Mutating a nanobody against a putative pterin-4-alpha-carbinolamine dehydratase

The target is a putative pterin-4-alpha-carbinolamine dehydratase from Actinomycetes: MSKRTLLTEDEIAAGLAALPDWQREGGAIRRTAETADFRTAIRVVDQVAEAAEELDHHPDIDIRWRTLTFVLSTHSAGGLTGLDLTMAARIDRSLREA

The starting binder is a nanobody, numbered sequentially along its chain: QVQLVESGGGLVQAGGSLRLSCAASGYISDLFFMGWFRQAPGKEREGVAAMLFEDDRRLYADSVKGRFTISRDKGKNTVYLQMDSLKPEDTATYYCAALWFLDDPNVSLQWGQGTQVTVSS

Structure prediction before any mutation:
């Protein structure tokens, strides 16, 4: 059956240039951010959850008080896909609007 | 297939200005970014400026902040790079790039052919 298409190295490099707060870690990308307080952190997580359900693509989320860490990869494809870029942009938007 | 058409490069004295433009030859939906990269001889290609279409945010390399301005025409897939206070270190081939979403999870990345910017002392 169909497999998810991995991003090429050029696509990853170009995509990450547009996601400067995200850092590549092997087959994944990661962002850590601080919010104003814990309640804000939870609100951001709830917004990210809505986006993840819409895309059927979910980040790993680590919550330590008001510090959030998001990790994205597409395990079924063995690396990064366009879904990871889309979800990263949605997470950035939630963090910016918080 | 979409093609990116760049214009505006050239030779200019240090302290001068140039304006680059990049227009897509076709319609692009779900654009992630359009922006400018540059490559000088013997160096790796580096990002210069980008327009993020999700939130209209503009990004700049530290080396060009305050001197370069990226802009776009609303309703068009055209971006411009205004380059002021040019330095010899800005000499490079400047490439327009666009990345957009196709079907999930597929994307498309297109590069322009490049335009030379040469800044003399």
């Amino acid at each position: 059956m169909s497999k998810r298409t991995l991003l090429t190295e050029d696509e990853i490099a170009a995509g990450l240039a547009a996601l400067p707060d995200w850092q590549r870690e092997g087959g994944a990308i990661r962002r850590t951010a601080e919010t104003a307080d814990f309640r804000t952190a939870i609100r951001v997580v709830d917004q990210v959850a809505e986006a993840a359900e819409e895309l059927d693509h979910h980040p790993d989320i680590d919550i330590r008080w008001r510090t959030l860490t998001f990790v994205l990869s597409t395990h079924s494809a063995g690396g990064l896909t366009g879904l990871d870029l889309t979800m990263a942009a949605r997470i950035d938007r939630s963090l910016r609007e918080a | 297939q979409v093609q990116l058409v760049e214009s505006g490069g050239g030779l200019v004295q240090a302290g001068g200005s140039l304006r680059l433009s990049c227009a897509a030859s076709g319609y692009i939906s779900d654009l992630f970014f359009m922006g400018w990269f540059r490559q000088a001889p013997g160096k790796e290609r580096e990002g210069v400026a980008a327009m993020l279409f999700e939130d209209d945010r503009r990004l700049y390399a530290d080396s060009v902040k305050g001197r370069f301005t990226i802009s776009r025409d609303k309703g068009k897939n055209t971006v411009y790079l205004q380059m002021d206070s040019l330095k010899p270190e800005d000499t490079a081939t400047y490439y327009c790039a666009a990345l957009w979403f196709l079907d999930d999870p597929n994307v498309s990345l297109q590069w322009g052919q490049g335009t030379q910017v040469t800044v003399s002392s």

All structures and binding effects described here are predicted by computation rather than measured in a laboratory.

What does F33W/L59G do, when binder F33 rests on target A14 and A18, and binder L59 on target A18 and P20? The modelled interaction gets weaker, and the starting design remains the current lead. No reliable pose emerges, but tryptophan may crowd the alanines, or glycine may leave them poorly covered.

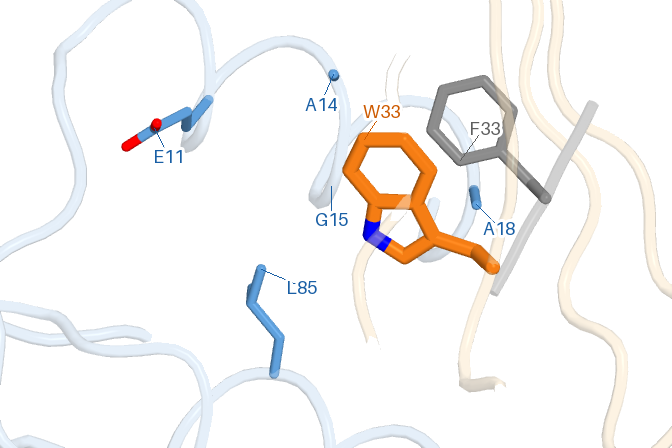
F33W is shown with the old side chain in gray, the new one in orange, and target E11, A14, G15, A18 and L85 in blue. Dashes in these pictures mark polar contacts in a single prediction; only those that persist from model to model count as bonds in the text.

How does F33L/L52F fare, exchanging the side chains of two binder residues that both touch target A18? It is far inferior by the score and cannot be placed with confidence. Overall composition is unchanged, which suggests that it matters where each hydrophobic shape sits.

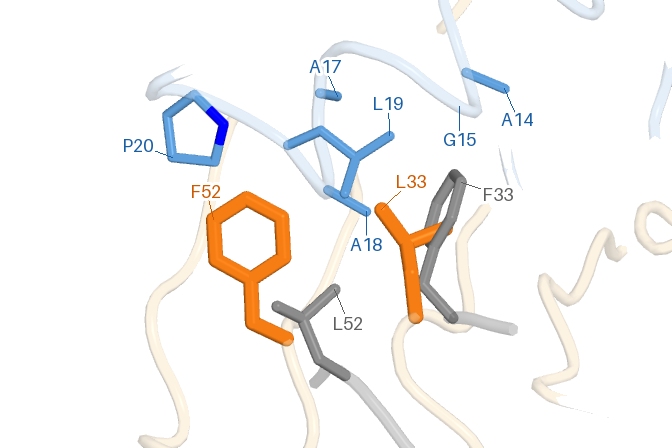
F33L/L52F is shown near target A14, A18 and L19.

What about E54V, which replaces a CDR2 glutamate that lies against target R93 and forms a salt bridge with it? The calculation disfavors it. The new contacts are uncertain, but valine cannot pair with arginine's charge, a likely cost.

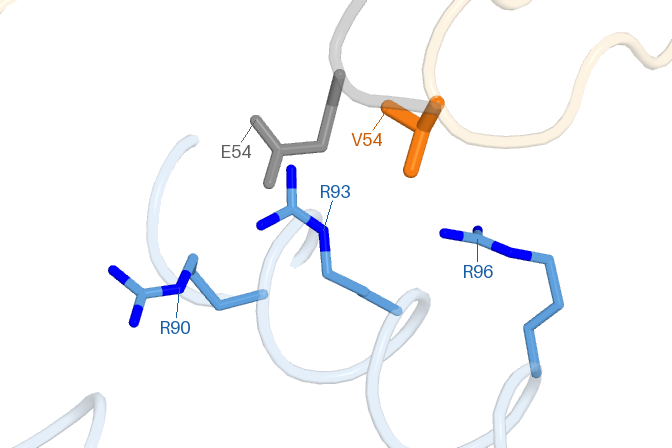
E54V appears with target R90, R93 and R96.

In CDR3, L109 lies against target D10, E11 and A14, so what follows from L109H? This mutation is predicted to destabilize the complex. With no dependable pose, one can only infer that leucine fits this helical surface better than a polar ring does, despite the nearby acids.

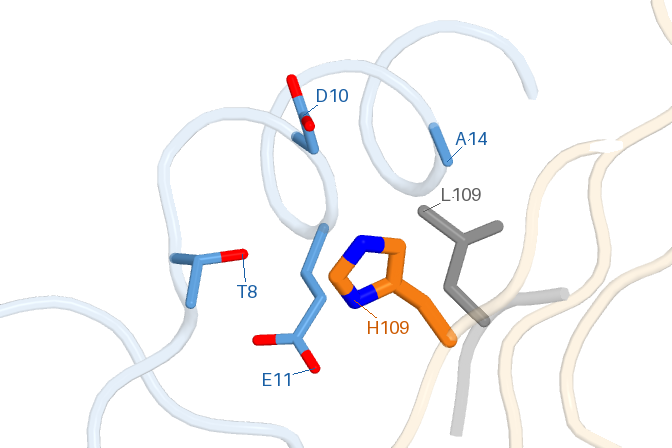
L109H appears with target T8, D10, E11 and A14.

What happens with L59G/L109N, changing one leucine on target A18 and P20 and another on target D10, E11 and A14? The variant is inferior by the score, and its placement is unresolved. Both mutations remove hydrophobic surface, so either could be responsible.

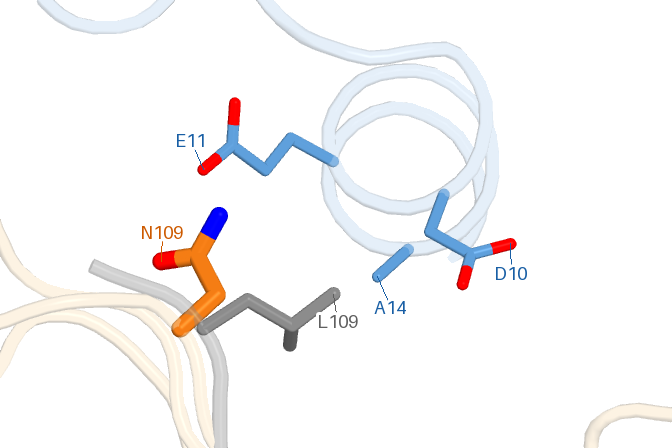
L109N is laid onto the earlier design's pose beside target D10, E11 and A14.

How does F33A/P105L compare? Binder F33 covers target A14 and A18, while P105 in CDR3 touches target R4, T81 and L83 and shares a backbone hydrogen bond with G82. The modelled interaction weakens, leaving no trustworthy pose. Losing the aromatic ring or proline's restraint on the loop could explain it.

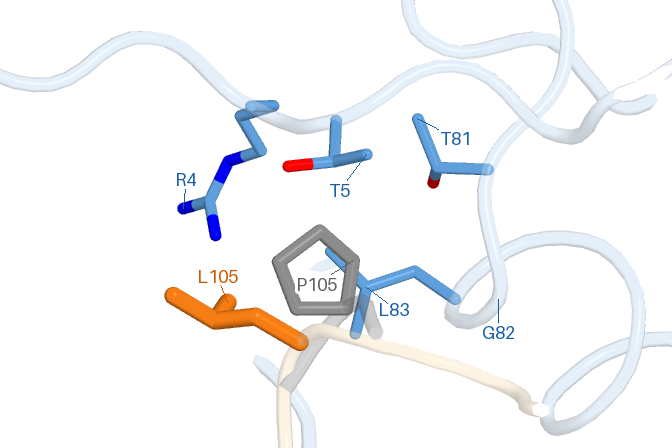
P105L is overlaid on the earlier pose with target R4, T5, T81, G82 and L83.

What comes of F32Q/F33Y/R57F? In CDR1, F32 touches target A18 and L19, and F33 target A14 and A18; in CDR2, R57 sits near the like charge of target R96. The calculation strongly disfavors this variant and settles on no clear pose. Added polarity over a hydrophobic patch is a plausible cause, though the three effects cannot be separated.

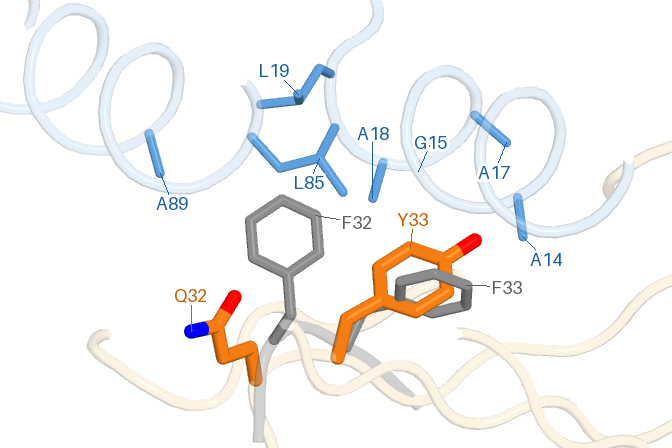
F32Q/F33Y is overlaid on the earlier pose near target A14, A18, L19, L85 and A89.

What is the effect of L52R/D104G/P105E? Binder L52 touches target A18, binder D104 touches target L83, and binder P105 meets target R4 and T81 through L83. The modelled interaction gets stronger, making this the current lead. R52 forms a salt bridge with target D92, hydrogen-bonds to the A18 backbone and lies against A89, although it also approaches the positive R96. Binder G104 has no lasting contact and E105 only grazes the target, so the arginine is the likeliest source of the gain, though it is not tested alone.

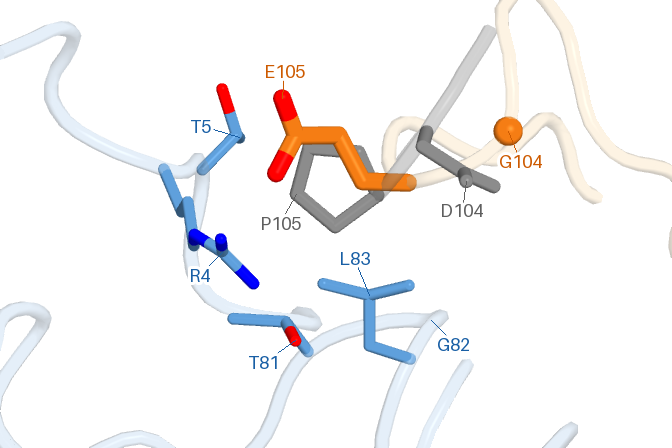
D104G/P105E is shown with target R4, T5, T81, G82 and L83.

Where does L59M/F101Q take this design, in which L59 contacts target A18 and P20, and F101 in CDR3 contacts target G82 and T86? It is predicted to destabilize the complex. M59 additionally reaches target A17 and Q101 hydrogen-bonds to target T86, but binder F37 loses target A17 and binder V107 loses target L7 and E11. The losses may outweigh the gains.

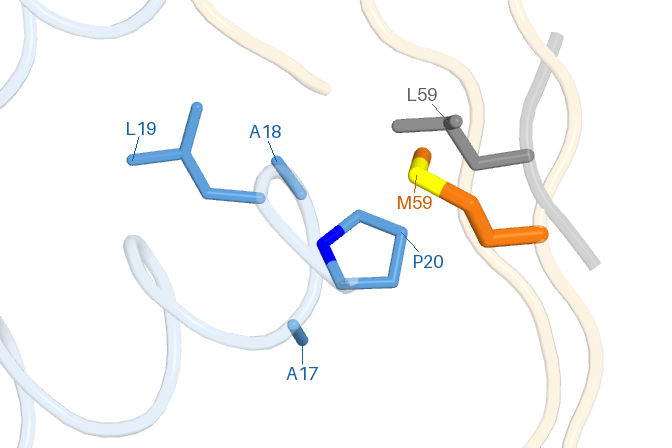
L59M is shown with target A17, A18, L19 and P20.

What of L31I/L102I, at CDR1 and CDR3 positions with no persistent target contact? The variant is superior by the score and becomes the current lead. Neither isoleucine touches the target consistently in this variant, so the contacts do not explain the result.

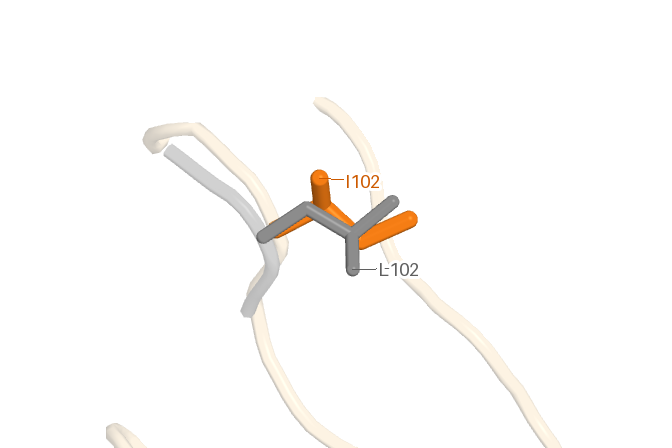
L102I is shown with no target residue close enough to draw.

How does CDR3 respond to F101G/N106S, when F101 rests on target G82 and N106 just brushes target T5? The calculation favors the pair, and both mutations carry forward. Neither new residue holds a contact. Binder E105 gains a backbone hydrogen bond to target T5 while leaving G82 and L83, and binder V107 loses target E11. The smaller residues may let the loop settle differently.

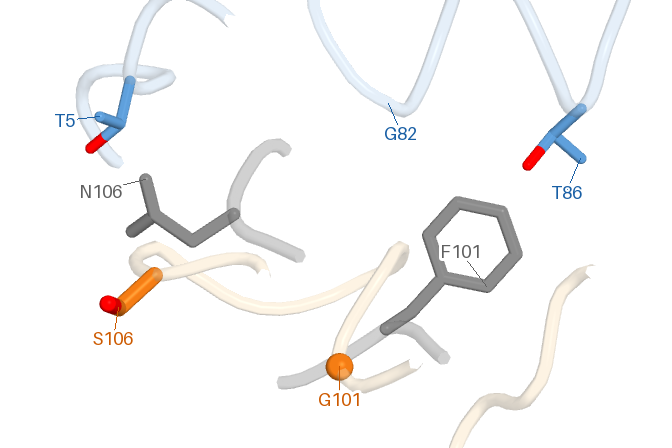
F101G/N106S appears with target T5, G82 and T86.

What results from R52I/L59N/L109M? Binder R52 engages target A18, A89 and D92, while the two leucines cover target A18 and P20, and D10, E11 and A14, respectively. The modelled interaction gets much weaker. I52 keeps only target A18, N59 trades packing on that residue for a hydrogen bond to its backbone, and M109 loses target D10. Removing the arginine's network is a likely cost, even though binder R57 now pairs with target D92 and binder E54 with target R93.

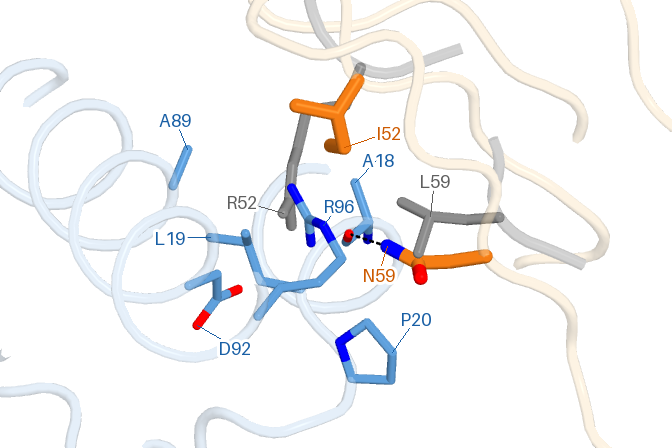
R52I/L59N appears near target A18, P20, A89, D92 and R96.

What does R57Y do alone, replacing the CDR2 arginine beside target R96? It is predicted to stabilize the complex and joins the current lead. Y57 lies against target R96, probably turning repulsion into useful packing. Binder F32 also gains target A89, and binder R52 gains target L19. The earlier variant with phenylalanine here also changed CDR1, so it need not argue against a ring.

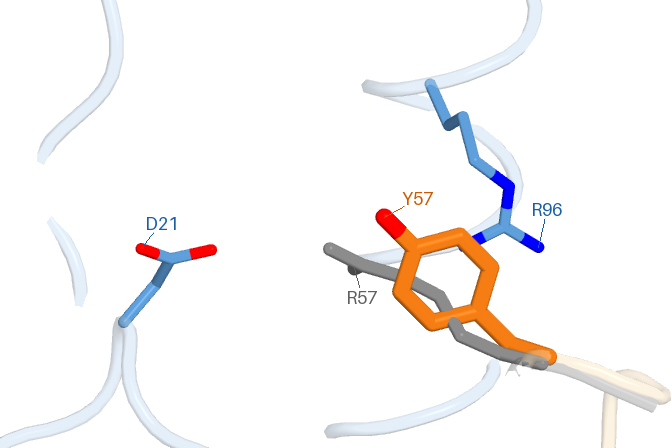
R57Y is shown with target D21 and R96.

And R52Y/V107Q, which replaces the arginine paired with target D92 and a CDR3 valine touching target L7? This variant is far inferior by the score and has no credible pose. Tyrosine cannot form the salt bridge, and glutamine brings polarity to a hydrophobic contact; either may contribute.

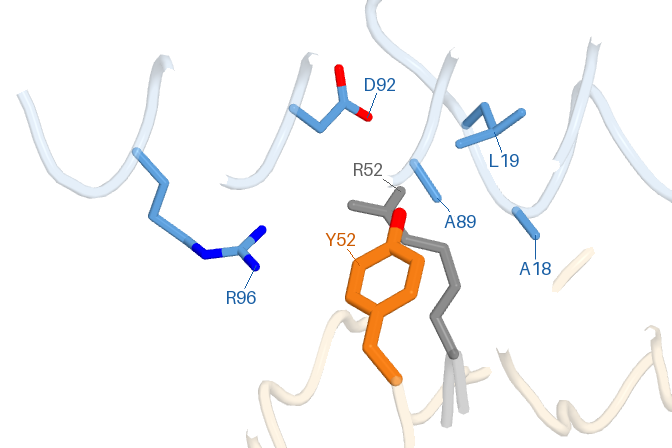
R52Y is shown with target A18, L19, A89, D92 and R96.

How does F32V/E54P/D55Q turn out? Binder F32 now sits against target L19, L85 and A89. Binder E54 touches target T86 and A89 and pairs with R90, while binder D55 touches target R93 and pairs with R96. The calculation heavily disfavors the variant, and its contacts cannot be assigned. Losing the ring and both charges probably hurts, and proline may distort CDR2.

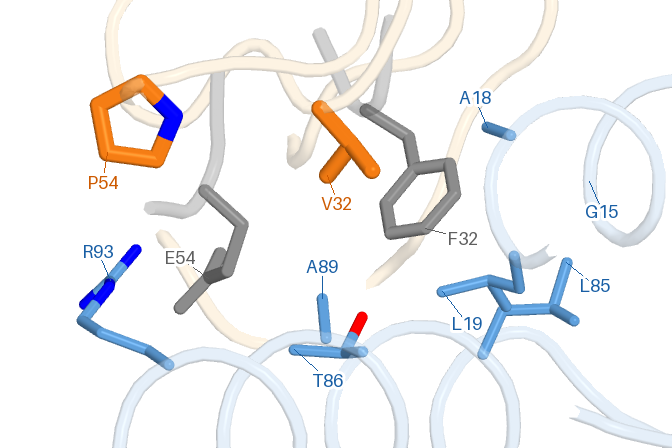
F32V/E54P appears near target L19, L85, T86, A89 and R93.

What happens with F32V/S106T, changing the same ring on target L19, L85 and A89 along with a serine that skims target T5? It is predicted to destabilize the complex greatly, again without a reliable pose. Since the serine makes so little contact, suspicion falls on valine being too short to replace phenylalanine, though no variant isolates it.

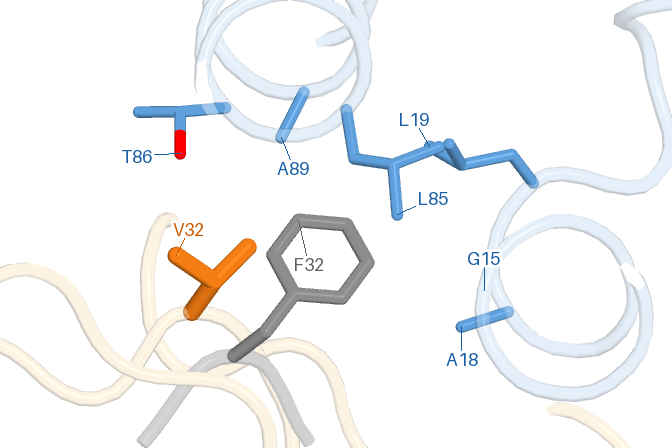
F32V appears near target A18, L19, L85 and A89.

The best design overall, far superior to the start by the score and with a confidently predicted interface, carries L31I/L52R/R57Y/F101G/L102I/D104G/P105E/N106S: QVQLVESGGGLVQAGGSLRLSCAASGYISDIFFMGWFRQAPGKEREGVAAMRFEDDYRLYADSVKGRFTISRDKGKNTVYLQMDSLKPEDTATYYCAALWGIDGESVSLQWGQGTQVTVSS

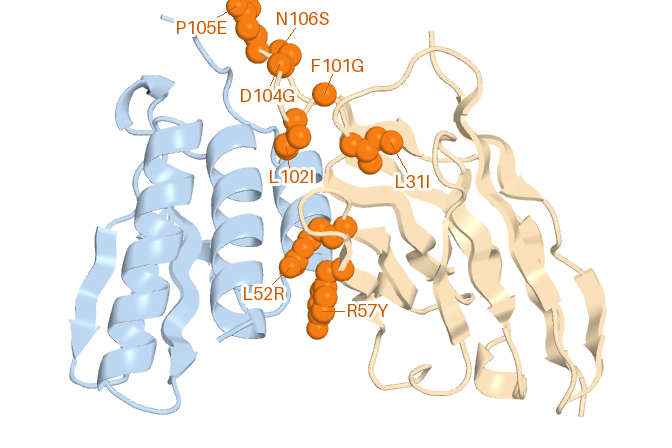
The whole final complex is shown with the target in pale blue, the binder in pale orange, and side chains that differ from the start as orange spheres.

Against this target, the predictions favor hydrophobic cover for the helices: binder F32 on target L19, L85 and A89, binder F33 on target A14 and A18, and leucines at binder positions 59 and 109. In CDR2 they favor complementary charges, with arginine at 52 for target D92 and acids at 54 and 55 for the target's arginines, plus tyrosine at 57 against target R96.

In CDR3 they favor a combination with small residues at 101, 104 and 106. In the final model, this loop puts the E105 backbone against target T5, V107 on target L7, and I102 on target G82 and L85. The calculations argue against replacing either CDR1 phenylalanine, changing L59, making 109 polar, or removing the charges at 52 and 54, although most of that evidence comes from mutations made together.